Scientist: The target is a bacterial HicB-like antitoxin domain-containing protein, with this sequence: MPVKGFERSPLDVLMSCEEGKFYAHCLPFDLLAEGETEKEARIRLAEMIFEYIRFYLEKNMEQFIFRPAPIKYWEILRAVREKKHFIPSLPVGLLEVSSANRVQAYLNPVNAPACA

The starting binder is a nanobody, numbered sequentially along its chain: QVQLVESGGGLVQAGGSLRLSCAASGFTFSSNPMHWYRQAPGKEREWVAAIDWSGGSTHYADSVKGRFTISRDNAKNTVYLQMNSLKPEDTAVYYCNVVLYTRRGSMIEYWGQGTQVTVSS

Here is the predicted structure of the unmutated complex.
């Protein structure tokens, strides 16, 4: 029986590119994936997050899942979004997803400045 | 390259104490949980303790809870294992471990070469 639900807190993902490669950086977990396209990078990130979550859940260490990226990346996010103070939290329901594809619903992509 | 170097092992009498250290390099230490494992002769490697990136959360195997304390110093890129009330059953090679993720999504575990702890009765 569910107790009380909380509003979802999406995972902020900083999207960027450099030298023809695309990057997806999950800031609450400090996981970075690259791809030949933006979509490929996001898909690889979702797969990585799924495996990351499963790894810690299998060890009963869910309190270790939150692992924020270095502050400089959060500063880029803040600059793009203007003045949103982020307090990282684990989204409700993320621990119960059954596939990497479902993880994508929790991603909140934000584009870094200037990308070819 | 990732490098983990354990130290502080030795011979100690039952009931004694030792403090192990693991110096880390080649990755962002302050962003990653760290683990201690041990392996006794003829046995499989077993997990002992974990500490989150900040040091705010710790987790222990039942066999060592209350006797061992994991800690870290992010300024020195070092994780520690304080072992008190040592028993002969704690005799093992102790390993430091970190799990990292490649940009292509693979999970890779890295291990040090270990430090021997021998507890005599």
């Amino acid at each position: 029986m569910p107790v009380k639900g909380f509003e979802r807190s999406p995972l902020d993902v900083l999207m960027s590119c450099e030298e023809g490669k695309f990057y997806a950086h999950c800031l609450p977990f400090d996981l970075l994936a690259e791809g030949e396209t933006e979509k490929e990078a996001r898909i690889r990130l979702a797969e990585m997050i799924f495996e990351y979550i499963r790894f810690y859940l299998e060890k009963n260490m869910e309190q270790f899942i939150f692992r924020p990226a270095p502050i400089k990346y959060w500063e880029i996010l803040r600059a793009v979004r203007e003045k949103k103070h982020f307090i990282p939290s684990l989204p409700v329901g993320l621990l119960e997803v059954s596939s990497a594809n479902r993880v994508q619903a929790y991603l909140n992509p934000v584009n870094a400045p200037a990308c070819a | 390259q990732v490098q983990l170097v354990e130290s502080g092992g030795g011979l100690v009498q039952a009931g004694g104490s030792l403090r192990l250290s693991c110096a880390a390099s080649g990755f962002t230490f302050s962003s990653n949980p760290m683990h201690w494992y041990r392996q006794a002769p003829g046995k499989e490697r077993e997990w002992v303790a974990a500490i989150d990136w900040s040091g705010g959360s710790t987790h222990y195997a039942d066999s060592v809870k209350g006797r061992f304390t994991i800690s870290r110093d992010n300024a020195k890129n070092t994780v520690y294992l304080q072992m008190n009330s040592l028993k002969p059953e704690d005799t093992a090679v102790y390993y430091c471990n970190v799990v990292l993720y490649t940009r292509r999504g693979s999970m890779i575990e890295y291990w040090g070469q270990g430090t021997q702890v021998t507890v005599s009765s």

Colleague: All the structures and changes in binding here are computed, not measured.

Scientist: Is Y101R expected to increase the binder's affinity for the target?

Colleague: No, a decrease is expected. Y101, in the binder's CDR3, rests against the target's L31, M48 and Y52, while the arginine mutant has no reliably modelled pose. This largely hydrophobic patch probably suits a ring better than a flexible, charged side chain.

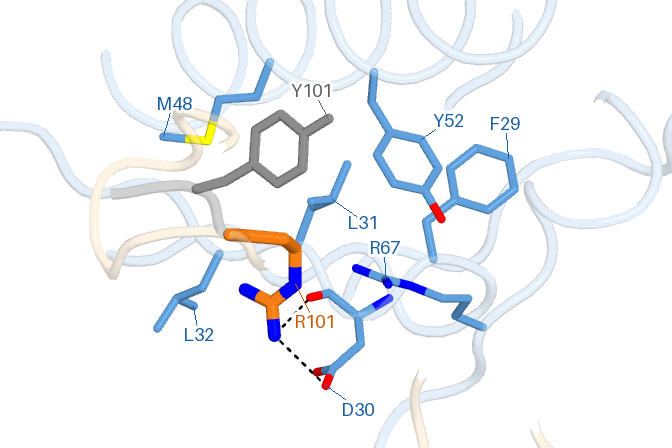
Y101R near target L31, M48 and Y52, with the old side chain gray, the new one orange and target residues blue. Here and below, any dashes link polar atoms that lie close in one sampled model; the text follows the consensus of the predictions, so the two can differ.

Scientist: Hypothetically, would S31E+I51L make the binder worse or better?

Colleague: Worse, by prediction. S31 in CDR1 makes a backbone hydrogen bond to the target's R67, and I51 in CDR2 only grazes the target's F64. The mutant's placement is uncertain. Glutamate might be repelled by the target's nearby D30, but either substitution could be responsible.

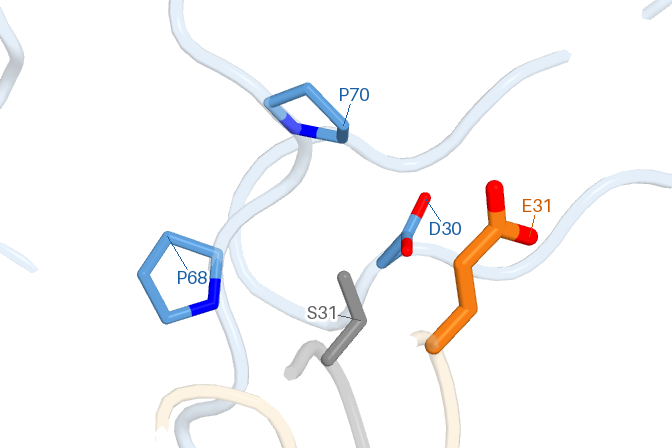
S31E with target D30, P68 and P70.

Scientist: Does S31Y weaken binding?

Colleague: Yes, it is predicted to. With no trustworthy pose, it is unclear whether the backbone bond to the target's R67 survives. A broad, rigid ring may fit poorly beside the target's D30, P68 and P70.

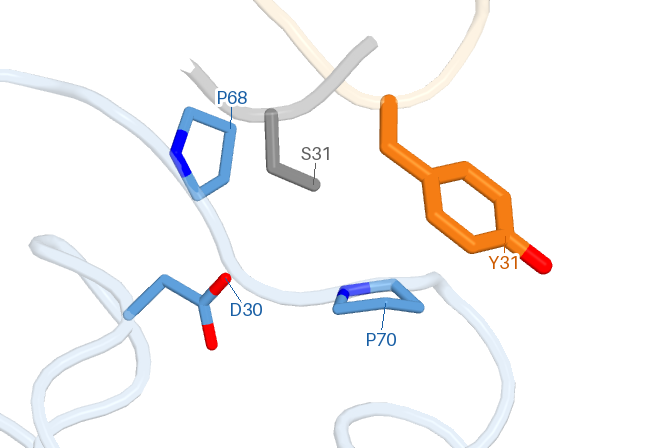
S31Y with target D30, P68 and P70.

Scientist: Explain what P33V does to binding.

Colleague: It impairs predicted binding. P33 in CDR1 lies against the target's F64, and the valine mutant cannot be placed with confidence. Valine is also nonpolar, so hydrophobicity alone seems insufficient here.

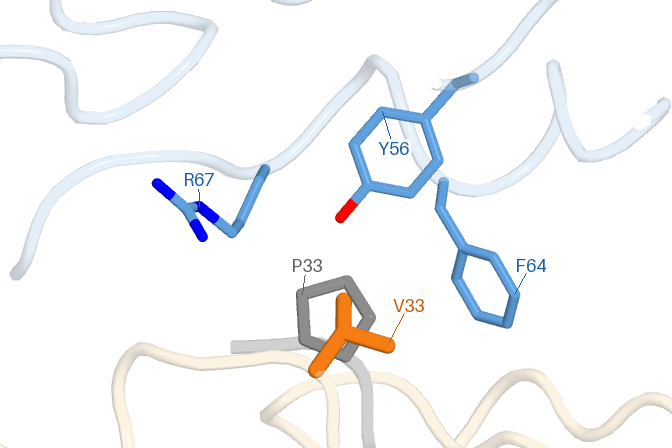
P33V with target Y56, F64 and R67.

Scientist: Should we expect D52E+R104Y to raise affinity?

Colleague: No, it is expected to fall. D52 in CDR2 touches the target's F64, while R104 in CDR3 sits near the target's R44, another positive charge. Removing that repulsion sounds helpful, but no dependable pose emerges, and the two effects cannot be separated.

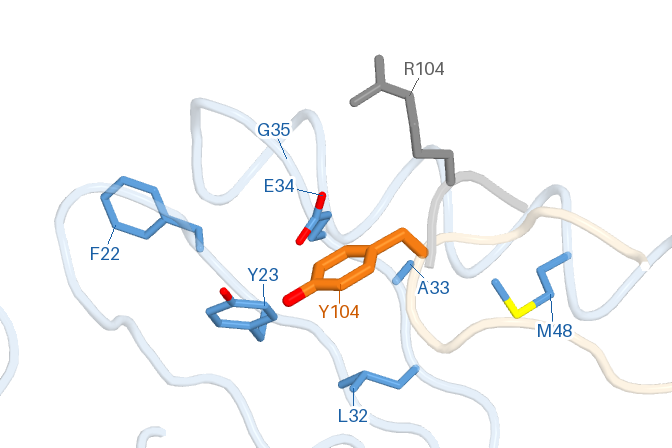
R104Y laid onto the earlier design's pose, near target Y23, E34 and M48.

Scientist: Would R103H make the binder worse or better?

Colleague: The prediction is worse. R103 in CDR3 lies along the target's strand residues L32 and E34, with a backbone-to-backbone hydrogen bond to E34. The mutant's binding mode is unresolved. Shorter and mostly neutral, histidine may be a poorer partner for this acidic spot.

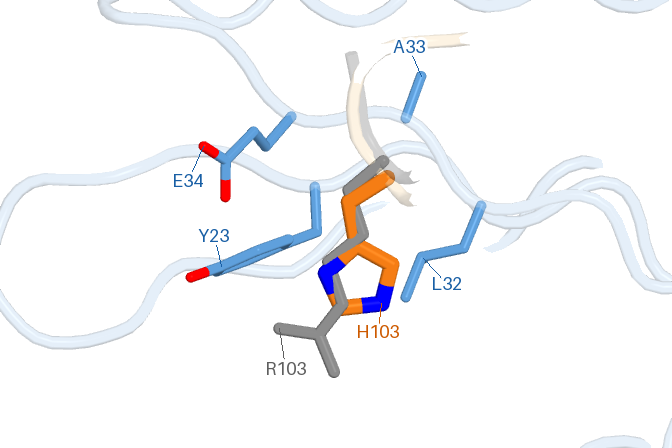
R103H with target L32, A33 and E34.

Scientist: Does A50Y weaken binding?

Colleague: In the model it does. A50 in CDR2 nestles against the target's M61 and F64, and the mutant has no convincing pose. A space that suits a methyl group probably cannot hold tyrosine.

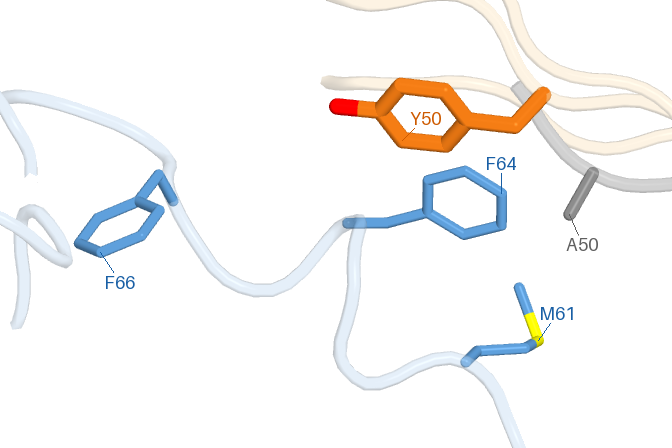
A50Y with target M61, F64 and F66.

Scientist: What does I51Y do to binding?

Colleague: It is predicted to impair it, so the starting sequence remains the best design so far. I51 hardly meets the target's F64, and the mutant's position is uncertain, so contacts explain little. Tyrosine might disturb the nanobody's own packing beneath CDR2.

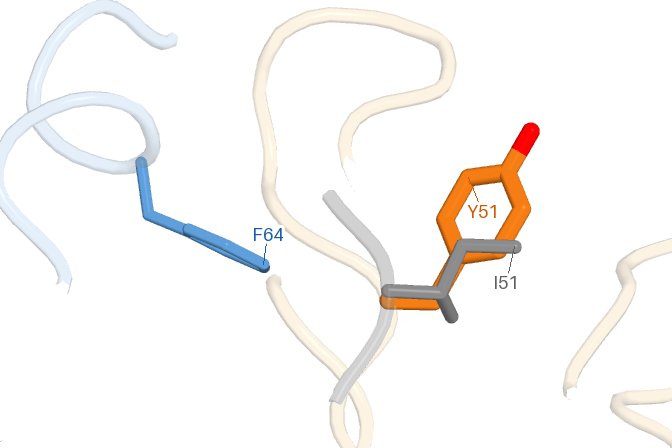
I51Y laid onto the earlier design's pose, near target F64.

Scientist: Is P33H expected to increase affinity?

Colleague: Yes, an increase is expected, and this becomes the best design so far. Where proline meets only the target's F64, histidine also reaches Y56 and R67 and hydrogen bonds to the F64 backbone. A flat ring with polar nitrogens can both pack and bond, which may be what valine lacks.

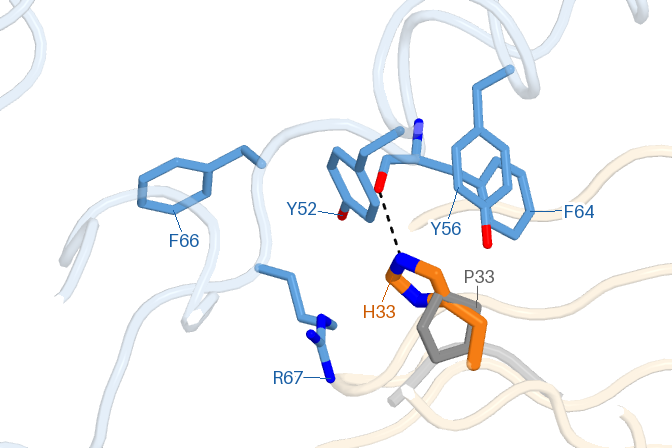
P33H with target Y56, F64 and R67.

Scientist: Hypothetically, would adding Y101F make that design worse or better?

Colleague: Better, by prediction, so it is carried forward. In this design tyrosine contacts the target's L31 and Y52, and phenylalanine adds M48. Dropping the hydroxyl may let the ring settle into the hydrophobic patch. Elsewhere, the binder's framework Y37 gains a hydrogen bond to the target's K59, while the binder's R104 loses a salt bridge with the target's E34.

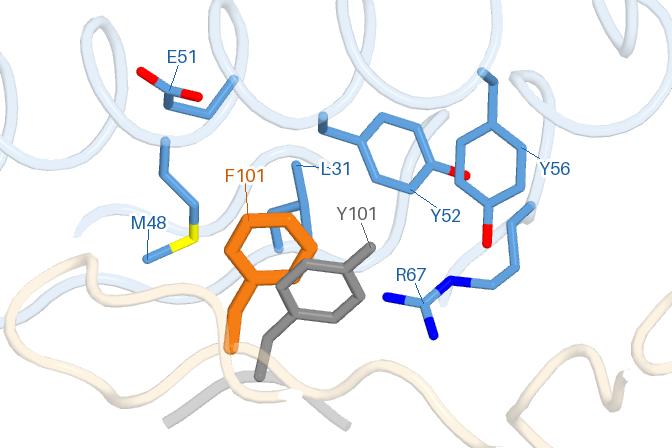
Y101F with target L31, M48 and Y52.

Scientist: Does D52E on its own weaken binding?

Colleague: Yes, it is predicted to, compared with the best design so far. Aspartate and glutamate both lie against the target's F64, so the contacts do not account for the decline.

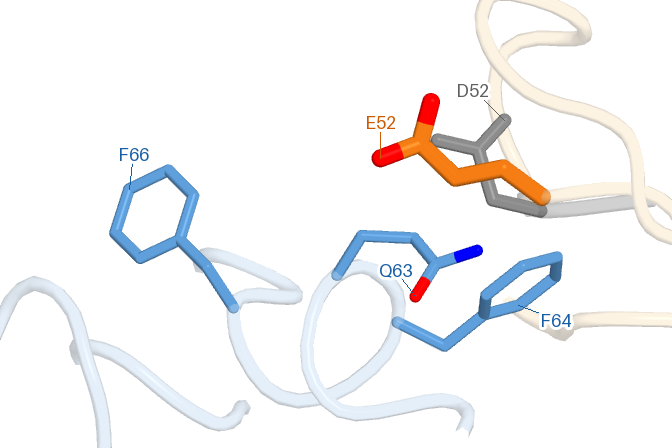
D52E with target Q63, F64 and F66.

Scientist: Explain what G105F does to binding.

Colleague: It impairs binding in the model. This CDR3 position only brushes the target's M48, as glycine or as phenylalanine. The binder's R103 picks up the target's Y23 but loses its backbone bond to E34, and the binder's R104 moves away from the target's R44. Glycine's flexibility may be what lets the loop pair with the target's strand.

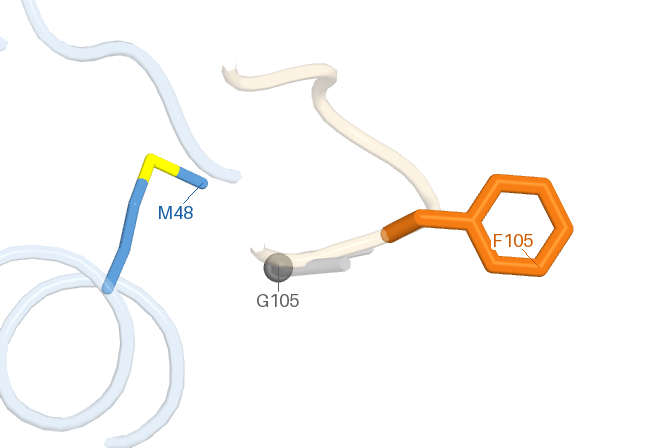
G105F with target M48.

Scientist: Is E109H expected to improve affinity?

Colleague: Yes, it is, and the substitution is kept. Glutamate at this CDR3 position scarcely reaches the target's F55, whereas histidine packs against it, plausibly because a ring suits that aromatic surface better than a carboxylate. The binder's H59 also gains a hydrogen bond to the backbone of the target's K59, although the binder's H35 loses contact with the target's M61.

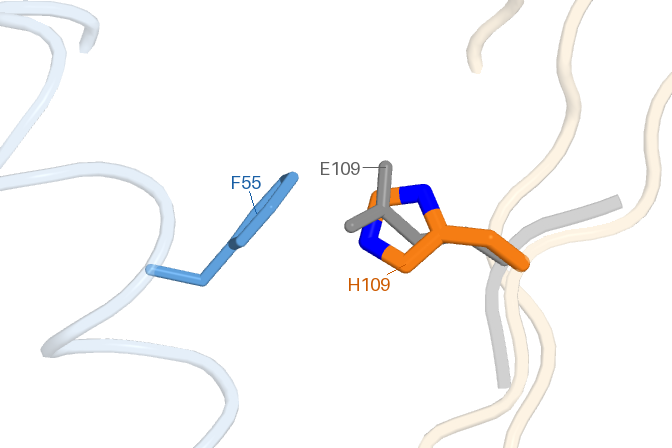
E109H with target F55.

Scientist: Would S57L make the binder worse or better?

Colleague: Neither; predicted binding is about the same, so serine stays. S57 in CDR2 already touches the target's F64, and leucine extends to Q63 as well. An added contact does not necessarily bring a benefit.

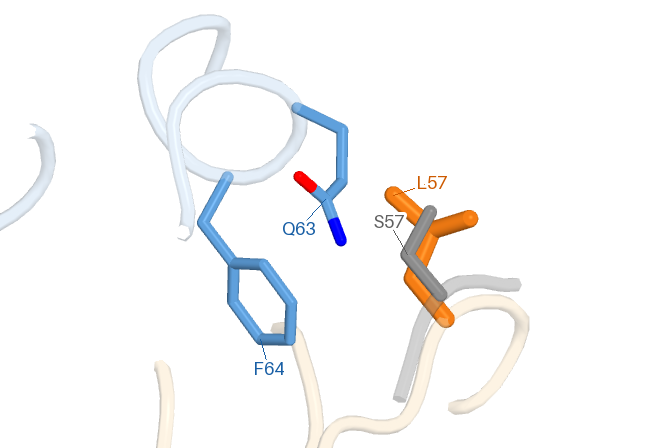
S57L with target Q63 and F64.

Scientist: Does F101L weaken binding?

Colleague: Yes, a large loss is predicted. In the best design so far, F101 contacts the target's L31, M48, E51 and Y52, and leucine keeps all but E51. That modest difference hardly explains the size of the drop. Since both tyrosine and phenylalanine fare better than their non-aromatic replacements, the site seems to need a broad, flat ring.

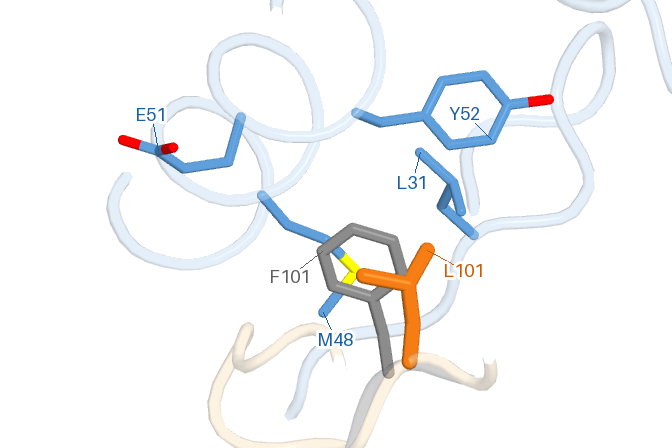
F101L with target L31, M48, E51 and Y52.

Scientist: What does S31R+T58I do to binding?

Colleague: It enhances predicted binding, and both substitutions are carried forward. R31 retains the backbone bond to the target's R67, and adds a salt bridge with D30, a hydrogen bond to the P68 backbone and packing against P70. The binder's H33 also gains a hydrogen bond to the target's Y52. Position 58 in CDR2 only skims the target's Q63 and F64 before and after. The contacts point toward arginine, but this mutant cannot apportion the credit.

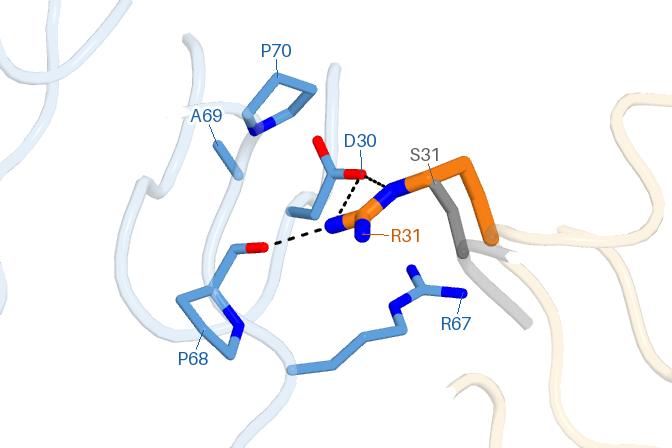
S31R with target D30, R67, P68 and P70.

Scientist: Is R31V expected to increase affinity?

Colleague: No, a large decrease is expected. Valine keeps only the backbone bond to the target's R67, giving up D30, P68 and P70. The binder's H33 also loses its bond to the target's Y52, and the binder's F101 its contact with the target's E51. Because I58 is still present, this shows that arginine matters in this design, probably for its reach and positive charge, which serine, glutamate and tyrosine do not combine either.

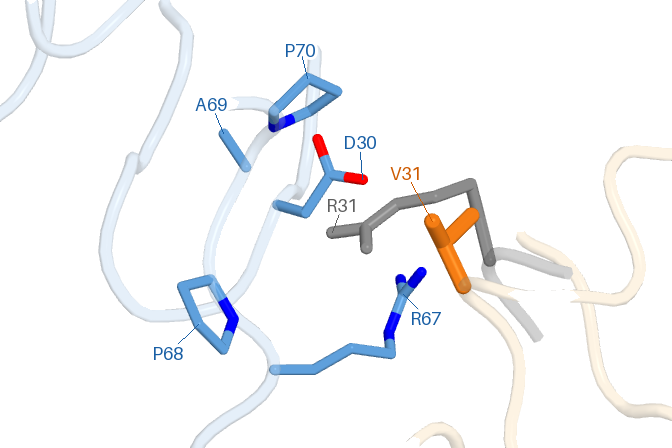
R31V with target D30, R67, P68 and P70.

Scientist: Which design is best overall?

Colleague: The one carrying S31R+P33H+T58I+Y101F+E109H. It is predicted to bind far better than the starting nanobody, with a confidently modelled interface.

Its sequence is: QVQLVESGGGLVQAGGSLRLSCAASGFTFSRNHMHWYRQAPGKEREWVAAIDWSGGSIHYADSVKGRFTISRDNAKNTVYLQMNSLKPEDTAVYYCNVVLFTRRGSMIHYWGQGTQVTVSS

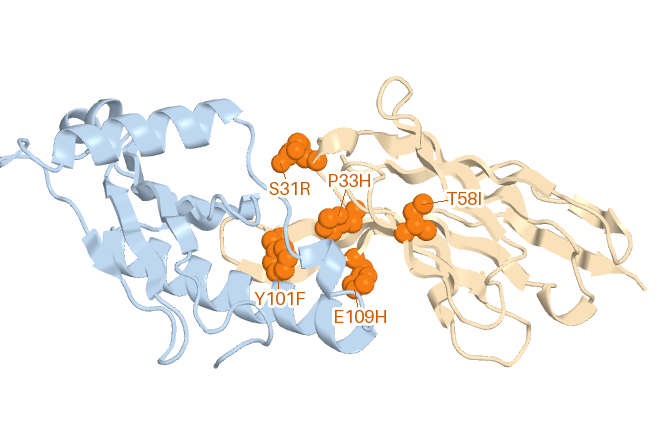
The whole final complex, with the target pale blue, the binder pale orange and side chains that differ from the start as orange spheres.

Scientist: So what does this target want from a binder?

Colleague: The predictions favor rings against its hydrophobic surfaces, with well-placed polar bonds alongside. Binder position 101 does best as phenylalanine, against the target's L31, M48, E51 and Y52. Position 31 favors arginine, which reaches the target's D30 and the loop from R67 to P70. Histidine suits position 33, packing and hydrogen bonding among the target's Y52, Y56 and F64. It also suits position 109, joining the binder's H35, V99 and M107 on the target's F55.

The binder's W47, A50 and H59 cover the target's M61, with the last two also meeting F64, while the binder's R103 pairs with the target's E34 through the backbone. Position 57 accepts serine or leucine, and the contribution of I58 is unresolved.

Among binder substitutions, the predictions argue against arginine or leucine at 101, valine at 31 or 33, tyrosine at 31, histidine at 103 and glutamate at 52. They also favor keeping bulky aromatic rings out of positions 50, 51 and 105.